The starting design is a nanobody modelled against the ribonuclease VapC from Pseudomonadota, sitting with all three CDR loops on a largely helical surface.

Target sequence: MSAYIDTSALAKCYIREPRSLDVLDWVDAQDEVATSPLTLVEFRCVLARRRRAQQIDLQLERVALAEFDRDVQATAWRIQQDASSLFVEARQLIDLIPELPLRALDALHLAYARHYGAVSFATADKHQADAARALGIPVFTFY

Starting nanobody: DVQLVESGGGLVQPGGSLRLSCAASESIAYIRRLAWYRQGPGEQRELVAVINRKGNTKYADSVKGRFTISRDNAKNMVYLLMSNLRPEDTAVYYCNRRGIDPWGQGTQVTVSS

Predicted starting complex, target first:
């Protein structure tokens, strides 16, 4: 069974930030780490946003993207497959934890993790961590 | 960007040994993959050995059993221990992360009697 990582934690593997070593150590300790196709788009957005904010330069953006693409190709991240039910499952998660402010992409990450039976959920986002805990998924946090 | 500087090359006789060093300008603890490449005269650059953060290694068939890659995160160093050297090991050796620019100047290894 795979552990699941969302984009907020995954980004710390490619951009040196507080808790980056903790994420790298966590990834190294797992047999397999999965994420969703959402991460392909979200990570591209993270790099672009950091570059526009001058937190990284053009060279680091290019290298980080190239390394991520190579890691996906080499199956260092298991990109979980789409299933026709995942959008409906994500919608149902909002019903299960109606007291939490669960946004669409947050719900989709949890739906992927839950659908494929993730043994744990890694995130650097506090709201995502709260939602994963509410669903009973063991959580590793990196904020 | 992290800079990687190679050293330790030289002239050695066939059957000899040599240890190459690669010094990093920043912490390599954040670097998931480090590798040695080499380029012989008139040849394309080729992958020689790879090491990841866990210490798992892979080697080109031509050097298996003779070369050992290692990393020391505390010293920010990557090493290539070369044993039982042969004339065909003559090349400029480079340390690199993913086999892309930027490349260092490399360190020359010459195996000749």
């Amino acid at each position: 069974m795979s552990a699941y990582i969302d984009t907020s934690a995954l980004a710390k593997c490619y951009i040196r930030e507080p808790r980056s070593l903790d994420v790298l150590d966590w990834v190294d300790a797992q047999d397999e780490v999965a994420t969703s196709p959402l991460t392909l788009v979200e990570f591209r957005c993270v790099l672009a946003r950091r570059r526009r904010a001058q937190q990284i330069d053009l060279q680091l953006e290019r290298v980080a993207l190239a390394e991520f693409d190579r890691d996906v190709q080499a199956t260092a991240w298991r990109i979980q497959q789409d299933a026709s039910s995942l959008f409906v499952e994500a919608r149902q998660l909002i019903d299960l934890i109606p007291e939490l402010p669960l946004r669409a992409l947050d719900a989709l990450h949890l739906a992927y993790a839950r659908h494929y039976g993730a043994v744990s959920f890694a995130t650097a986002d506090k709201h995502q961590a709260d939602a994963a805990r509410a669903l009973g998924i063991p959580v590793f946090t990196f904020y | 960007d992290v800079q990687l500087v190679e050293s330790g090359g030289g002239l050695v006789q066939p059957g000899g040994s040599l240890r190459l060093s690669c010094a990093a300008s920043e912490s390599i603890a954040y670097i998931r993959r480090l590798a040695w490449y080499r380029q012989g005269p008139g040849e394309q650059r080729e992958l020689v050995a790879v090491i990841n953060r866990k210490g798992n290694t892979k080697y080109a068939d031509s050097v298996k059993g003779r070369f050992t890659i290692s990393r020391d995160n505390a010293k920010n160093m990557v090493y290539l221990l070369m044993s039982n050297l042969r004339p065909e090991d003559t090349a400029v050796y480079y340390c690199n992360r993913r086999g892309i620019d930027p490349w260092g100047q490399g360190t020359q290894v010459t195996v000749s009697s």

Numbering runs sequentially along each chain, without an antibody scheme. Every structure here is a model, and every effect on binding comes from calculation rather than experiment.

In CDR1, the binder's Tyr30 rests on the target's Arg16, Ser20 and Leu21, its Arg32 pairs with the target's Asp71, and its Arg33 lies near the target's Arg70. CDR2 faces the target's Leu24, Asp25 and Asp28, and CDR3 its Glu67 and Arg70. Each step mutates the best design so far, called the reference.

Q: We begin in CDR3 with arginine 97 to tyrosine. The arginine forms a salt bridge with the target's Glu67. Is the prediction better, worse or a tie?

A: A tie, so the reference stays. Tyr97 only grazes Glu67, which suggests that this salt bridge is dispensable in the starting design.

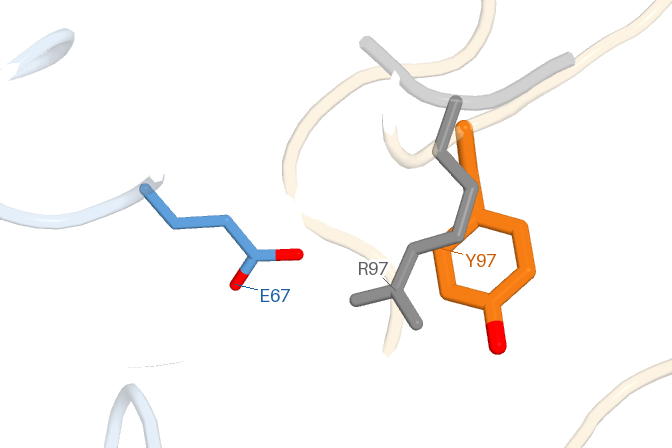
Arginine 97 to tyrosine beside the target's Glu67, with the old side chain gray, the new one orange and target residues blue. The close-ups each come from a single predicted structure, whose polar contacts are dashed; the text goes by what most predictions agree on, which may be fewer bonds.

Q: Take arginine 33 to tyrosine, in CDR1, where the arginine sits near the target's Arg70. Might this variant be expected to bind more poorly?

A: No; it should bind far better, and it becomes the reference. Tyr33 only brushes the target's Glu67, Asp71 and Ala76, while the binder's Ile100 gains packing on Ala66 and Glu67. The likely benefit is relief of repulsion between two positive side chains.

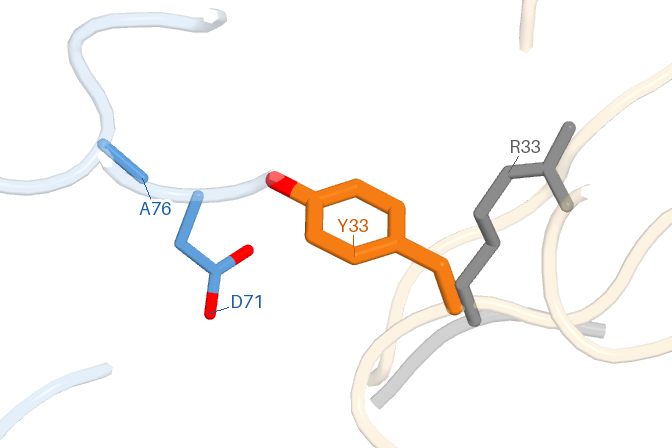
Arginine 33 to tyrosine, with the target's Asp71 and Ala76.

Q: In CDR2, arginine 53 forms salt bridges with the target's Asp25 and Asp28, lies against Leu24 and hydrogen-bonds to its backbone. Is arginine 53 to tyrosine likely to make the binder stickier?

A: No, it is predicted to be far less sticky, and we keep the arginine. The variant cannot be placed reliably, so its contacts are unknown. Presumably a neutral ring cannot replace a positive group that serves both aspartates.

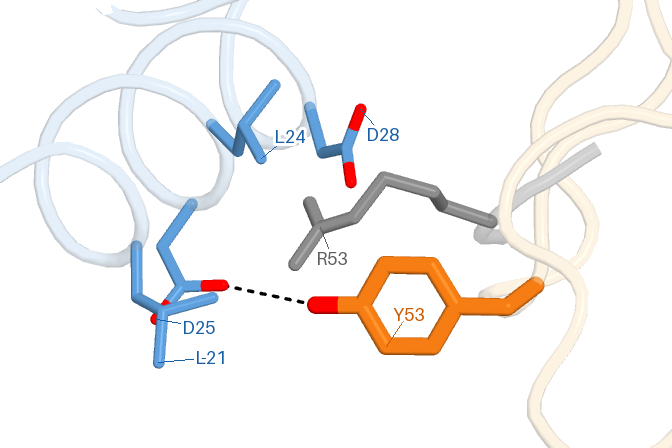
Arginine 53 to tyrosine, with the target's Leu21, Leu24, Asp25 and Asp28.

Q: Back to the salt bridge with the target's Glu67. Would you say arginine 97 to histidine pushes predicted affinity up or down?

A: Down, so the reference holds. His97 makes no lasting contact. The binder's Arg98 trades its salt bridge with the target's Asp71 for one with Glu67, and the binder's Ile100 leaves Ala66 and Glu67. Since tyrosine was tolerated, this rearrangement may matter more than the missing charge.

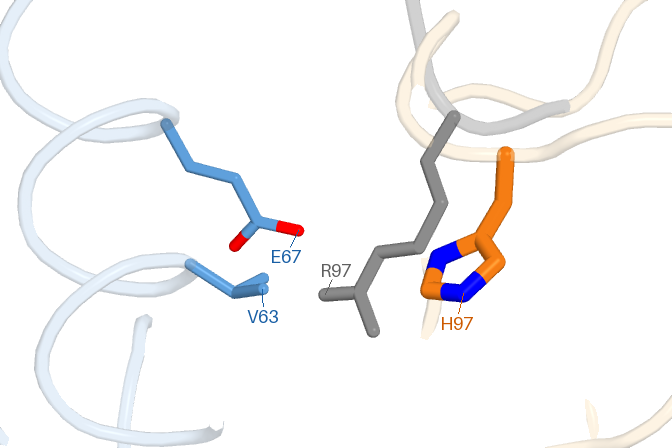
Arginine 97 to histidine, with the target's Val63 and Glu67.

Q: Glycine 99, in CDR3, just skims the target's Arg70. How would you call the prediction for glycine 99 to leucine: better, worse or a tie?

A: Worse by a wide margin, and the glycine stays. Leu99 also just skims Arg70, so the contacts do not explain the drop. Perhaps the loop needs a backbone shape that glycine adopts more easily.

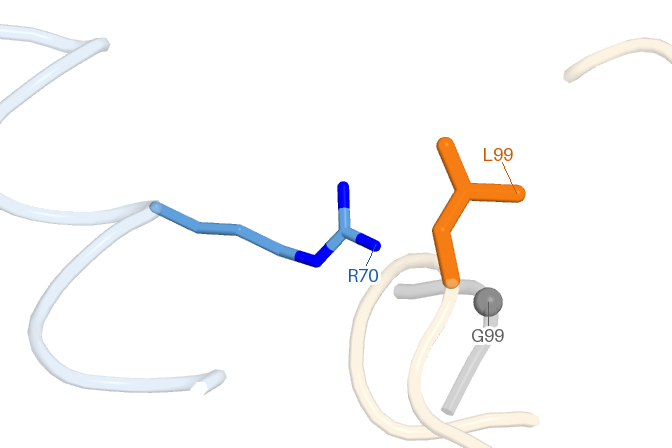
Glycine 99 to leucine, with the target's Arg70.

Q: Arginine 32, in CDR1, hydrogen-bonds to the target's Tyr14, leans on Leu24 and forms a salt bridge with Asp71. Should we expect poorer binding from arginine 32 to tyrosine?

A: Yes, much poorer binding is expected, and the mutation is dropped. Tyr32 offers a hydrogen bond to the target's Asp28 instead, apparently too little to replace the charge pair and its surrounding contacts.

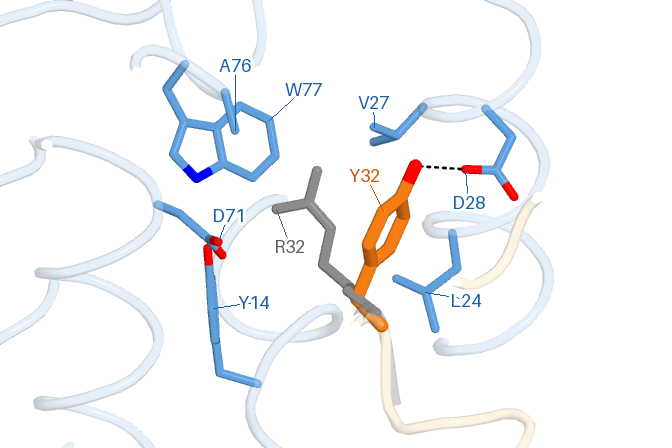
Arginine 32 to tyrosine, with the target's Tyr14, Leu24, Val27, Asp28, Asp71, Ala76 and Trp77.

Q: Aspartate 101, in CDR3, makes a backbone hydrogen bond to the target's Arg62. Is aspartate 101 to asparagine likely to give a stickier binder?

A: No, predicted binding is about the same, and the reference is unchanged. Asn101 keeps the bond, as we might expect when the contact uses the main chain.

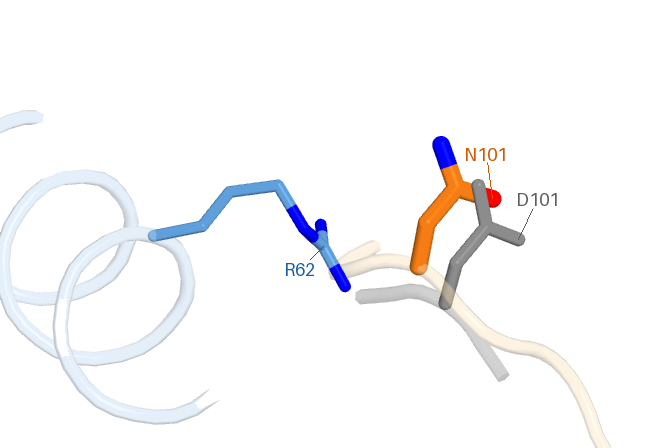
Aspartate 101 to asparagine, with the target's Arg62.

Q: Arginine 98, in CDR3, pairs with the target's Asp71 and hydrogen-bonds to the backbone of Glu67. It also lies against Arg70, bonding to it through its own backbone. Which way does arginine 98 to glutamate move predicted affinity?

A: Up, and this becomes the reference, carrying Tyr33 with it. Glu98 forms a salt bridge with Arg70 and packs against it, Ala66 and Glu67. The binder's Arg32 gains packing on the target's Cys13 and Tyr14 but loses its hydrogen bond to Tyr14, and the binder's Ile100 leaves Ala66 and Glu67. Attraction to Arg70 seems to outweigh both the lost Asp71 pairing and the like charge of Glu67 nearby.

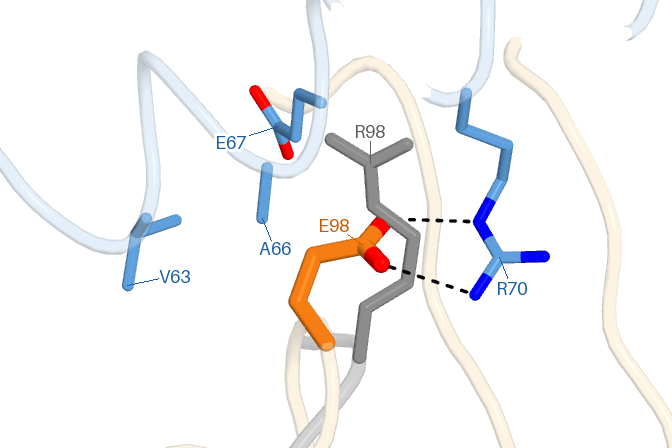
Arginine 98 to glutamate, with the old binder overlaid on the new pose and the target's Val63, Ala66, Glu67 and Arg70 drawn.

Q: Arginine 32 now lies against the target's Cys13, Tyr14 and Glu67, still paired with Asp71. For arginine 32 to leucine, is the forecast better, worse or a tie?

A: Far worse, so Arg32 remains. Leu32 still packs on Tyr14 and Glu67 but loses Cys13 and the salt bridge. Hydrophobic contact alone seems insufficient in this acidic setting.

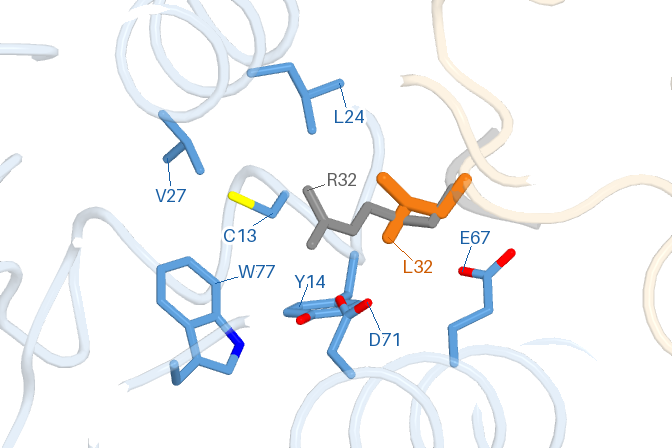
Arginine 32 to leucine, with the target's Cys13, Tyr14, Leu24, Val27, Glu67, Asp71 and Trp77.

Q: Tyrosine 30, in CDR1, covers the target's Arg16, Ser20 and Leu21. Might tyrosine 30 to serine be expected to weaken binding?

A: Yes, a large loss is predicted, and we keep the tyrosine. Ser30 hydrogen-bonds to Arg16, but the packing disappears. A small hydroxyl group probably cannot make up for the surface that the ring buries.

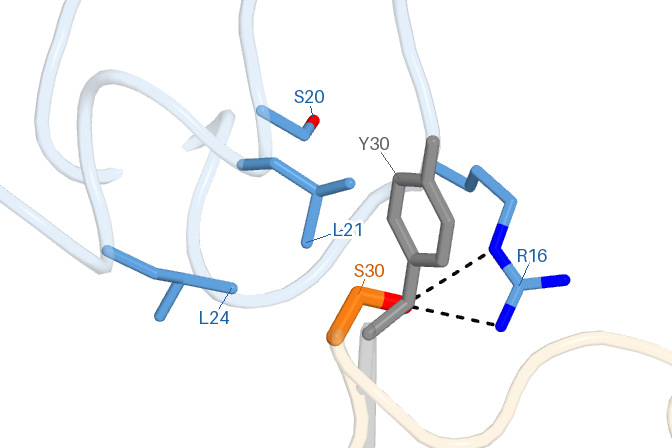
Tyrosine 30 to serine, with the target's Arg16, Ser20, Leu21 and Leu24.

Q: Now pair tyrosine 30 to leucine, on that same patch, with proline 102 to aspartate in CDR3, where the proline rests on the target's Gln59. Is the binder likely to be stickier?

A: No, likely far less sticky, and neither mutation is kept. Leu30 covers the same target residues plus Leu24, while Asp102 hardly reaches Gln59. The binder's Glu98 loses its packing on the target's Ala66 and Glu67. Either mutation could be responsible, so this does not show that position 30 must be aromatic.

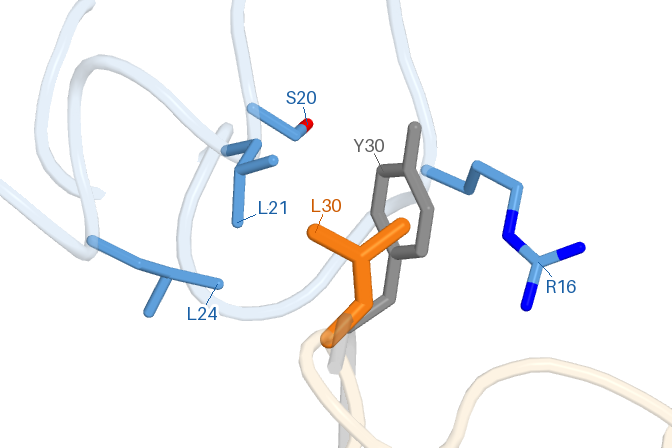
Tyrosine 30 to leucine, with the target's Arg16, Ser20, Leu21 and Leu24.

Q: We revisit arginine 32 to tyrosine, now with Glu98 present and the arginine touching the target's Cys13, Tyr14, Glu67 and Asp71. In your view, does predicted affinity go up or down?

A: Sharply down, and the reference stands. Tyr32 packs on the target's Leu24 and Asp71, and CDR3 contacts shift. The ring reaches the aspartate but supplies no opposite charge, the probable shortcoming in both backgrounds.

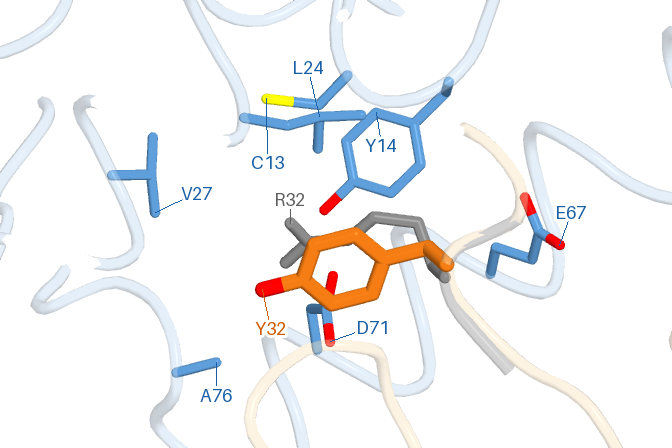
Arginine 32 to tyrosine, with the target's Cys13, Tyr14, Leu24, Val27, Glu67, Asp71 and Ala76.

Q: In the CDR2 region, combine asparagine 52 to serine with lysine 58 to asparagine. Neither old residue touches the target consistently. Is the prediction better, worse or a tie?

A: Better, and both join the reference. The new residues make no lasting contact either. Elsewhere, the binder's Arg32 adds a salt bridge with the target's Asp28 and the binder's Lys54 bonds to the backbone of Gln30, while the binder's Pro102 leaves Gln59. The effect looks indirect, perhaps through loop positioning, and we cannot credit either mutation alone.

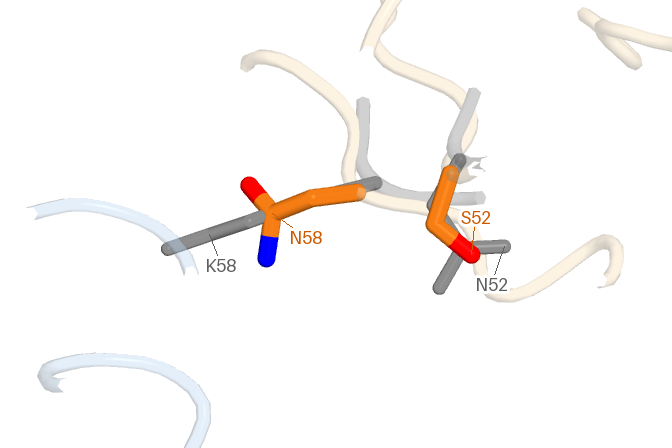
Asparagine 52 to serine and lysine 58 to asparagine, with no target residue near enough to draw.

Q: Arginine 32 now pairs with both the target's Asp28 and Asp71, while packing on Cys13, Tyr14 and Glu67. Would you expect arginine 32 to asparagine to bind more poorly?

A: Yes, poorer binding is expected, and we retain the reference. Asn32 packs on Tyr14 and Glu67 and hydrogen-bonds to Glu67 and the backbone of Cys13. Its salt bridges are gone, however, and the binder's Arg53 loses its bonds to the target's Leu24 and Asp25. Neutral hydrogen bonds seem only a partial substitute for charge.

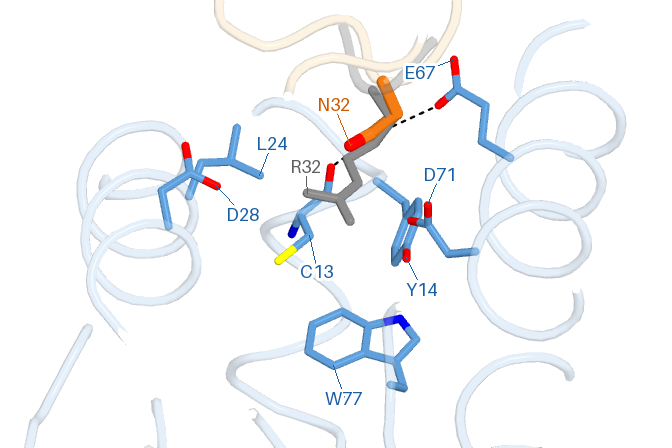
Arginine 32 to asparagine, with the target's Cys13, Tyr14, Leu24, Asp28, Glu67, Asp71 and Trp77.

Q: In CDR1, try alanine 29 to serine with arginine 32 to threonine. The alanine brushes the target's Leu21 and Leu24, and the arginine bridges Asp28 and Asp71. Is this likely to make the binder stickier?

A: No, it is predicted to be much less sticky, and both are discarded. No dependable pose emerges. Losing Arg32 would fit the earlier results, but the serine's share is unknown.

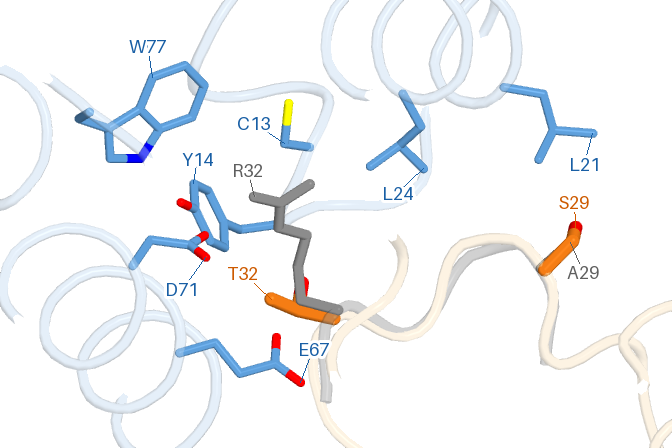
Alanine 29 to serine and arginine 32 to threonine, overlaid on the earlier design's pose, with the target's Cys13, Tyr14, Leu21, Leu24, Glu67, Asp71 and Trp77.

The best design overall carries Tyr33, Ser52, Asn58 and Glu98. It is predicted to bind far better than the start, with a confidently modelled interface.

Final nanobody: DVQLVESGGGLVQPGGSLRLSCAASESIAYIRYLAWYRQGPGEQRELVAVISRKGNTNYADSVKGRFTISRDNAKNMVYLLMSNLRPEDTAVYYCNREGIDPWGQGTQVTVSS

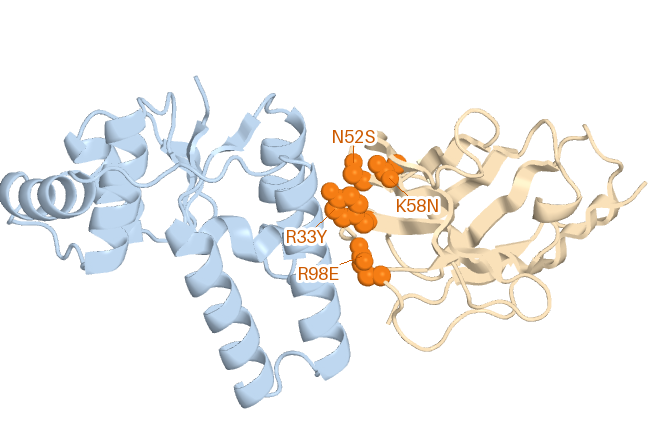
The final complex, with the target pale blue, the binder pale orange and side chains that differ from the start as orange spheres.

So what does this target want? The predictions favor charges matched to their immediate neighbors: binder arginines at 32 and 53 for the target's Asp25, Asp28 and Asp71, and glutamate at 98 for its Arg70. At binder position 33 they favor neutral tyrosine, which ends up packed on the target's Glu67, Arg70 and Asp71 and hydrogen-bonded to Asp71. They also favor a large side chain such as tyrosine at 30, over the target's Arg16, Ser20 and Leu21, and glycine at 99, whose backbone ends up bonded to the target's Arg62.

Serine 52 and asparagine 58 are favored as a pair, while position 97 tolerates tyrosine and 101 tolerates asparagine. The predictions argue against neutral replacements for Arg32 or Arg53, serine at 30, histidine at 97, leucine at 99, and crowding the target's Arg70 with positive charge.